Redesigning a two-helix minibinder against a bacterial sulfurtransferase

The target is a putative bacterial 3-mercaptopyruvate sulfurtransferase, and its binding site poses a mixed chemical problem. Greasy side chains that reward nonpolar contact sit among acids and bases that punish a mismatched charge, and a loop offers its backbone for hydrogen bonding. A small binder has to satisfy all three. Every structure and every change in binding described here is computed, not measured in a laboratory.

Target sequence: MIQPQLIVSPAWLAEHLEDPNIVIVDCRFSLANPQLGQQQYQESHIPGAFYLDLDQDLSSQIQKHGGRHPLPNPEKLSKKLSEIGITSEQTLVVAYDDSRLAFASRLWWLLRYFGHKKIALLDGGFSQWKNSNYPISSNIPTTKLGQFTPEIQSEMLVNIETVKARKDLPGVVLIDSREPERYLGKTEPIDPIAGCIPGAVNYPWQEVTETTGFVKINEQSQRWENIKDSEEIIVYCGSGVTACVNLFSLELAGIDQAKLYGGSWSDWCSYLIEEQKS

Starting binder sequence: GKNSFVDKRLKKIQKEFKVEFDELFAESIAEARKKYGELSPAQIQKVRDDVQEEISFKASHYL

On the target, Leu31, Ala32, Ile62, Phe103, Pro189, Ile190 and Trp205 supply most of the nonpolar surface. Around them lie the acids Glu43, Asp98 and Glu179 and the bases Arg68, Arg100, Lys130 and Arg182. The 63-residue binder approaches with two helices and a short C-terminal tail. It is the first parent sequence, and each candidate below is compared with the parent of its moment.

1. The first candidate carries G1L, R9F, F17Y and Y62M. In the parent sequence, binder Gly1 has only marginal contact with target Ile62 and Gln63. On helix 1, Arg9 packs against Ile190 and its side chain hydrogen-bonds to that residue's backbone, while Phe17 rests on Ala32. Near the end of helix 2, Tyr62 covers Pro189 and Ile190, and its backbone bonds to Arg68. The candidate is expected to be a much weaker binder, so the parent stays. Phe9 still meets Ile190 but, having no polar group, probably cannot replace arginine's hydrogen bond. Tyr17 keeps Ala32, and Met62 keeps its contacts and adds Leu31. The four mutations cannot be ranked by blame.

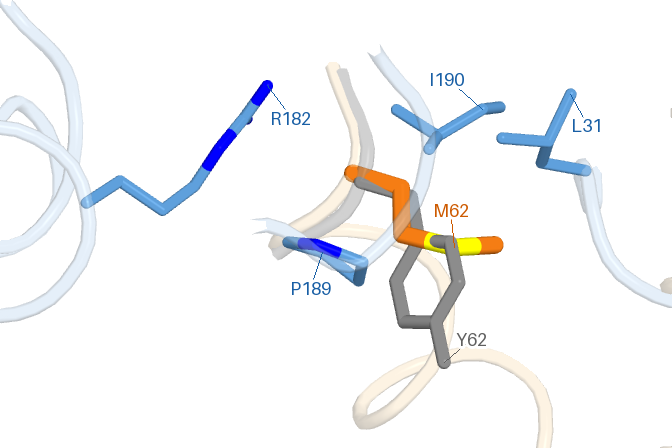
Close-up of Y62M, with the old side chain in gray, the new one in orange and target residues Leu31, Arg182, Pro189 and Ile190 in blue. Here and below, any dashes link polar atoms that lie close in one sampled model; a bond that most other predictions lack is treated as absent in the text.

2. Next come S4R, R9L, F57G and Y62P. Binder Ser4 has no steady partner on the target, and Phe57, on helix 2, only grazes Arg100. Arg9 and Tyr62 hold the contacts already described around Ile190. The calculation strongly disfavors this combination, and the parent is unchanged. The model gives no trustworthy placement for any of the four new residues, so their contacts cannot be read. One plausible factor is that glycine and proline both suit a helix poorly, and here both fall in helix 2.

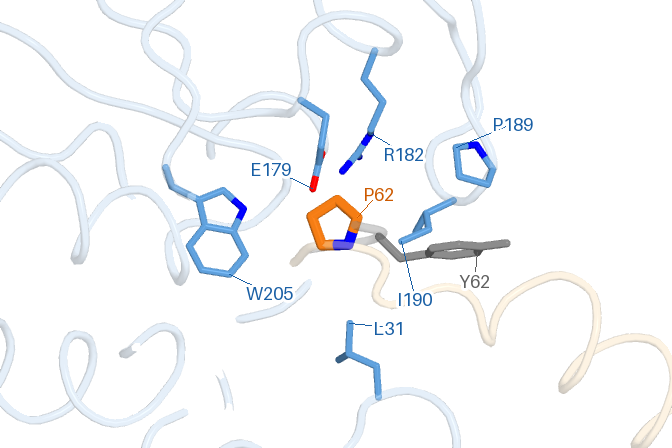
Close-up of Y62P, with target residues Leu31, Glu179, Arg182, Pro189, Ile190 and Trp205.

3. F17Y is now made alone. Phe17 sits on helix 1 with its ring against target Ala32. The predicted effect is negative, and phenylalanine is retained. Tyr17 still packs on Ala32, and Arg9 even picks up contacts with Glu188, Pro189 and Asp191, though Val6 loses Ile62. A likely reason is that the added hydroxyl brings polarity to a nonpolar contact without finding a hydrogen-bonding partner on the target.

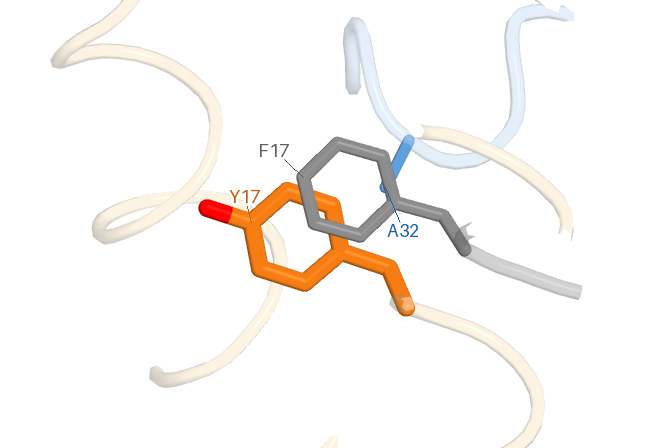
Close-up of F17Y, with target residue Ala32.

4. This candidate combines K2E, V6L, F17W and Y62D. Lys2, in the N-terminal loop, has no steady contact; Val6 packs on Ile62 and Arg68; Phe17 and Tyr62 sit as before on Ala32 and on the Pro189–Ile190 patch. Predicted binding falls sharply, and none of the four is kept. Glu2 does reach Lys64, and Trp17 stays on Ala32. Leu6, however, keeps only Arg68, and Asp62 keeps Pro189 and its backbone bond to Arg68 but loses Ile190. A small, charged aspartate is probably a poor stand-in for an aromatic ring beside isoleucine, although the shared outcome cannot be pinned on it.

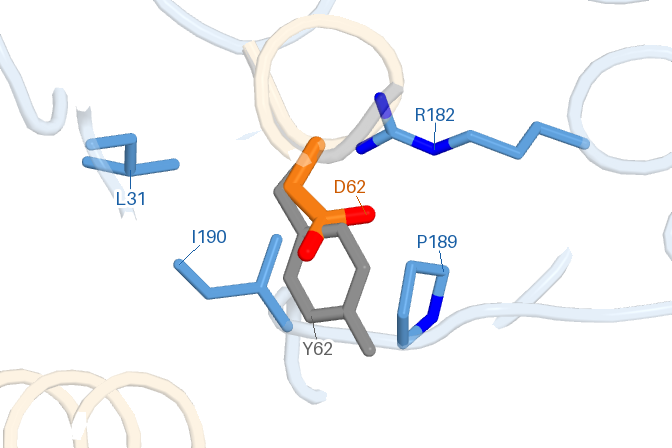
Close-up of Y62D, with target residues Leu31, Arg182, Pro189 and Ile190.

5. Y62F removes just the hydroxyl from Tyr62, the helix 2 residue that packs on Pro189 and Ile190 and bonds through its backbone to Arg68. The calculation sees essentially no difference, and tyrosine stays in the parent sequence. Phe62 reproduces every one of those contacts, and Phe57 gains Gln206. The ring, rather than its hydroxyl, seems to be what matters to this patch.

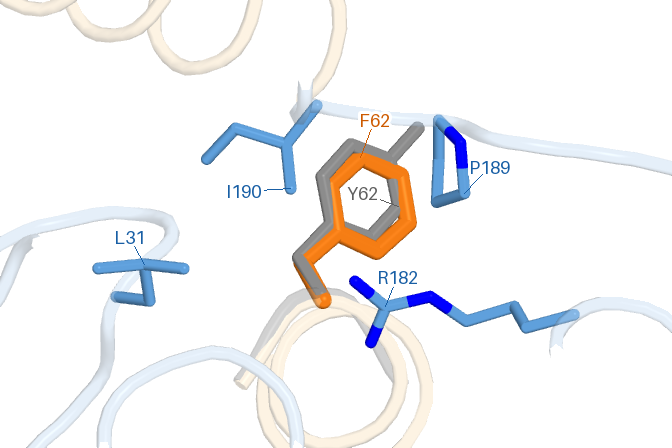
Close-up of Y62F, with target residues Leu31, Arg182, Pro189 and Ile190.

6. S60A trades a hydroxyl for a plain methyl group on helix 2, where Ser60 packs on target Trp205. The candidate is favored by the calculation and becomes the new parent sequence, carrying S60A forward. Ala60 still lies against Trp205. Elsewhere Arg9 gains Pro189 and a bond to the backbone of Glu188, while Val6 loses Ile62 and Tyr62 loses Ile190. Serine shows no hydrogen bond to the target here, so a nonpolar side chain is probably the better match for tryptophan.

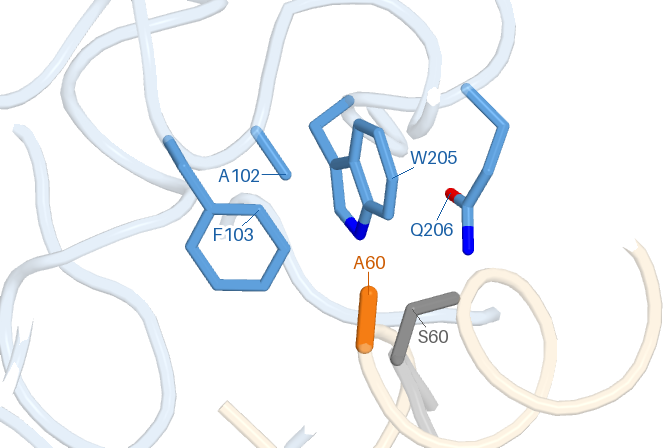
Close-up of S60A, with target residues Ala102, Phe103, Trp205 and Gln206.

7. Four helix 2 mutations arrive together: E53R, I55Y, F57A and A60K. Glu53 hydrogen-bonds to Ser127 but lies close to Asp98, a like charge. Ile55 scarcely meets Ala32, Phe57 packs on Arg100, Trp205 and Gln206, and Ala60 covers Trp205. Computed binding is much weaker, and the parent holds. Arg53 forms a salt bridge with Asp98 and keeps Ser127, and Lys60 touches Ser99 and Trp205. Against that, Ala57 and Tyr55 have no steady contact, and Ser56 loses its hydrogen bond to Ser30. Losing the large Phe57 side chain may contribute, but the bundle does not isolate it.

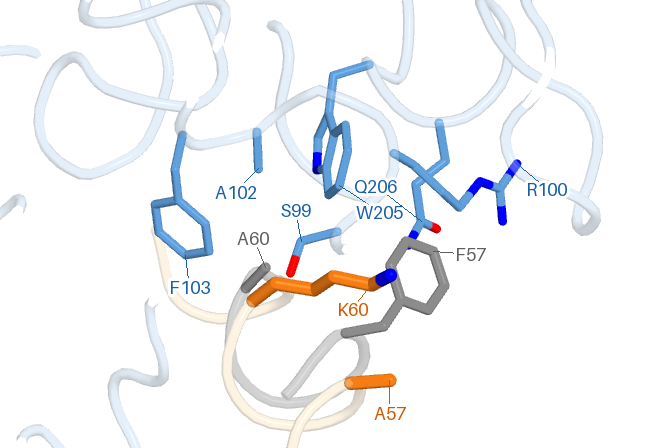
Close-up of A60K and F57A, with target residues Ser99, Arg100, Ala102, Phe103, Trp205 and Gln206.

8. S4T, Q52H, E53R and H61S are tested as a set. Ser4 contacts nothing steadily, Gln52 packs on Leu36, and Glu53 sits beside Asp98 while bonding to Ser127. His61 packs on Glu179 and Gln206, hydrogen-bonds to Gln206, and bonds through its backbone to Arg182. The predicted effect is positive, and all four mutations join S60A in the parent sequence. Thr4 remains without a partner, and His52 keeps Leu36. Arg53 packs on Asp98 and Ser127 and retains the Ser127 bond, while Ser61 keeps only the backbone bond to Arg182. Replacing an acid near Asp98 with a base plausibly helps, but the gain belongs to the set.

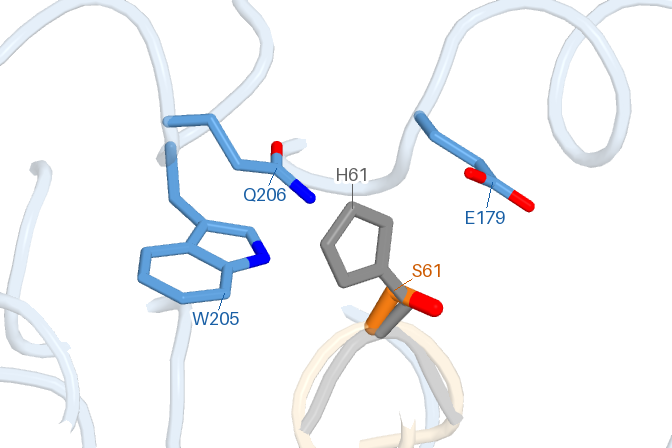
Close-up of H61S, with target residues Glu179, Trp205 and Gln206.

9. F57L replaces the helix 2 ring that packs on Arg100, Trp205 and Gln206. Predicted binding is about level with the parent, which is kept. Leu57 holds Arg100 and picks up Ser99 but gives up Trp205 and Gln206; Asn3 and Arg53 also lose contacts. An aromatic ring therefore appears not to be essential at this position.

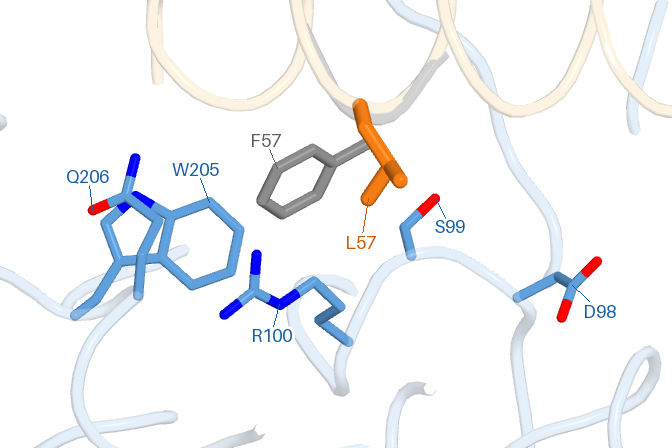
Close-up of F57L, with target residues Asp98, Ser99, Arg100, Trp205 and Gln206.

10. R9K exchanges one base for another on helix 1, where Arg9 now packs on Pro189 and Ile190. The calculation does not separate the two, so arginine remains. Lys9 stays on Ile190 but leaves Pro189, and Asn3 loses Ile62. Both side chains are long and positively charged, which probably explains the tolerance.

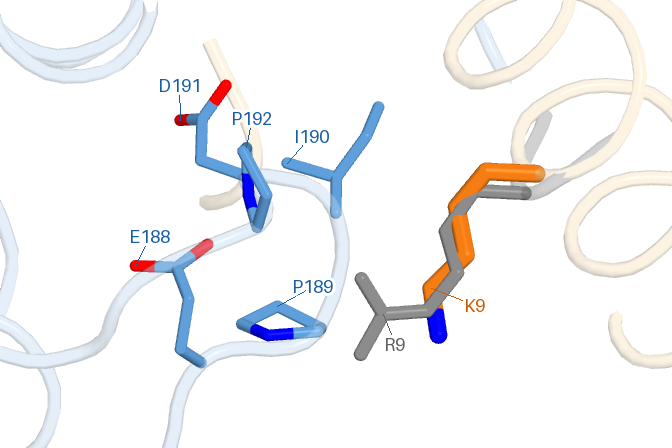
Close-up of R9K, with target residues Glu188, Pro189, Ile190, Asp191 and Pro192.

11. D49S, S56A, F57H and A59V all fall on helix 2. Asp49 forms a salt bridge with Lys130, though the like charge of Glu43 is near. Ser56 hydrogen-bonds to Ser30, Phe57 packs on Arg100, Trp205 and Gln206, and Ala59 covers Leu31 and Ala32. The candidate is expected to be a weaker binder and is set aside. Ser49 has no steady contact, Ala56 touches Ser30 without the hydrogen bond, and His57 retains only Arg100. Val59 matches alanine's contacts, and Tyr62 regains Ile190. The contacts do not show which change is responsible.

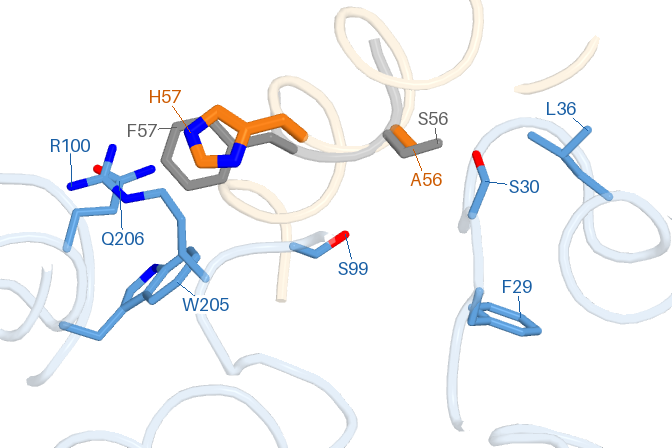
Close-up of F57H and S56A, with target residues Phe29, Ser30, Leu36, Ser99, Arg100, Trp205 and Gln206.

12. N3L puts a nonpolar side chain in the N-terminal loop, where Asn3 packs on Ile62. The computed change is negligible, and asparagine stays. Leu3 covers Ile62 and also Gln63, while Phe5 loses Asp191. Extra nonpolar contact here seems to buy little.

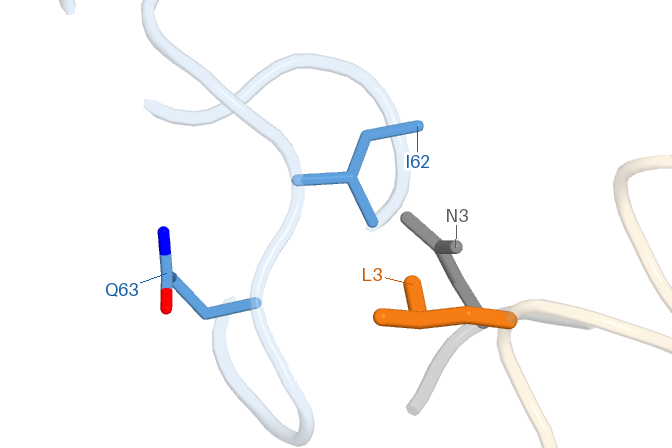
Close-up of N3L, with target residues Ile62 and Gln63.

13. F5H, S56G, F57T and A60L are combined. Phe5 packs on Asp191 and Pro192, Ser56 bonds to Ser30, Phe57 spans Arg100, Trp205 and Gln206, and Ala60 sits on Trp205. The prediction is a near tie, so the parent is unchanged. His5 and Thr57 have no steady contact, and Gly56 hardly meets Ser30. Leu60 reaches Ser99 and Phe103 as well as Trp205, and Ser61 gains a hydrogen bond to Glu179. Asp49 loses its salt bridge. The contacts do not explain why so many losses cost so little.

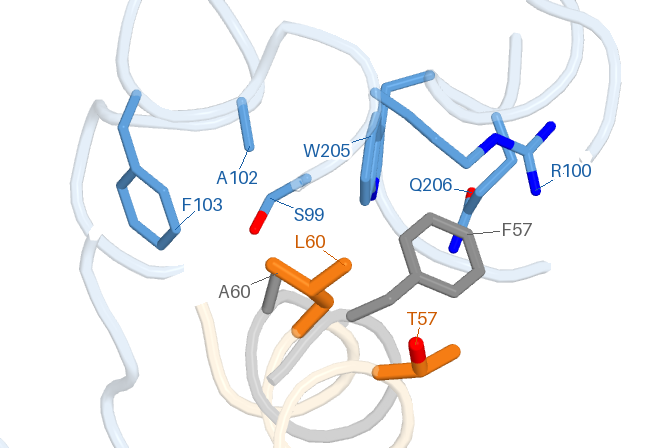
Close-up of A60L and F57T, with target residues Ser99, Arg100, Ala102, Phe103, Trp205 and Gln206.

14. A60L appears by itself, enlarging the small side chain that rests on Trp205. Predicted affinity is about the same, and alanine remains. Leu60 adds Ser99 and Phe103 to Trp205, and Val6 and Tyr62 gain Ile62 and Ile190. Meanwhile Asn3 loses Ile62, Phe5 loses Asp191, and Asp49 loses Lys130. The gains and losses may simply offset one another.

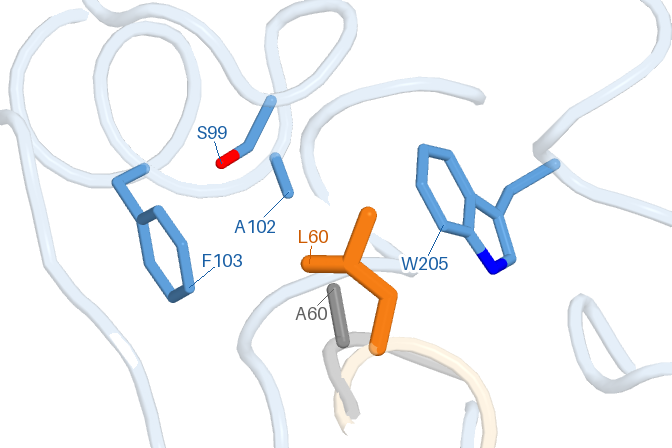
Close-up of A60L, with target residues Ser99, Ala102, Phe103 and Trp205.

15. L63Q alters the last residue of the binder. Leu63 packs on Leu31, Phe103, Val241 and Thr242, and its backbone pairs with the backbones of Gly238 and Ser239. The calculation again finds no meaningful change, and leucine is kept. Gln63 loses Thr242 but preserves the other packing and both backbone pairings, with one more backbone bond to Ser239. Those retained backbone bonds, which do not depend on side-chain type, may explain the tolerance.

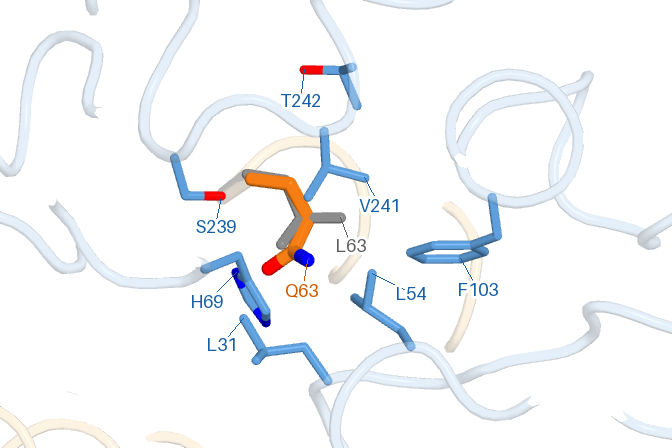
Close-up of L63Q, with target residues Leu31, Leu54, His69, Phe103, Ser239, Val241 and Thr242.

The overall best is the eighth candidate, which differs from the starting design by S4T, Q52H, E53R, S60A and H61S and is predicted to bind better than it.

Final binder sequence: GKNTFVDKRLKKIQKEFKVEFDELFAESIAEARKKYGELSPAQIQKVRDDVHREISFKAASYL

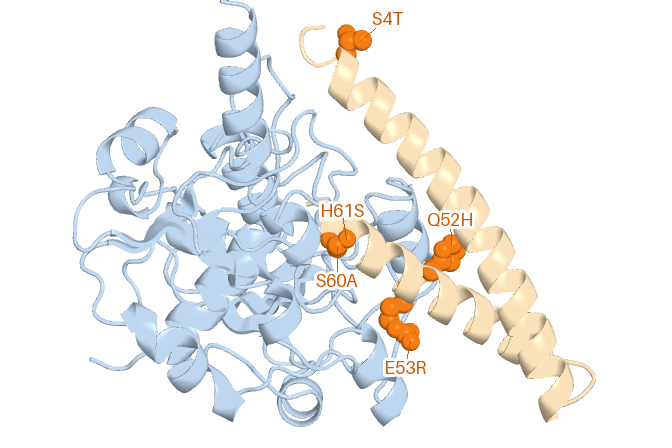
The whole final complex, with the target in pale blue, the binder in pale orange and the side chains that differ from the start as orange spheres.

What this target wants, as far as the predictions go, is nonpolar contact in the right places and compatible charge around them. The clearest evidence comes from mutations made alone. Position 17, against Ala32, favors phenylalanine over tyrosine; tryptophan was tried only within a much weaker combination. Position 60, against Trp205, favors alanine over serine and accepts leucine, while lysine appears only in a strongly disfavored set. Position 62, beside Pro189 and Ile190, accepts tyrosine or phenylalanine. Position 9 accepts arginine or lysine near Ile190, and position 63 accepts leucine or glutamine while its backbone pairs with the Gly238–Ser239 loop.

Other lessons are softer. Arginine at position 53 makes chemical sense beside Asp98, but it occurs in both a favored and a strongly disfavored combination. At position 57, leucine matches phenylalanine and threonine sits in a neutral set, whereas glycine, alanine and histidine appear only in disfavored ones. The Asp49–Lys130 salt bridge can vanish without a predicted penalty. The predictions favor caution with a polar group at position 17, and with an acid or proline at position 62, though the last two were never tested alone.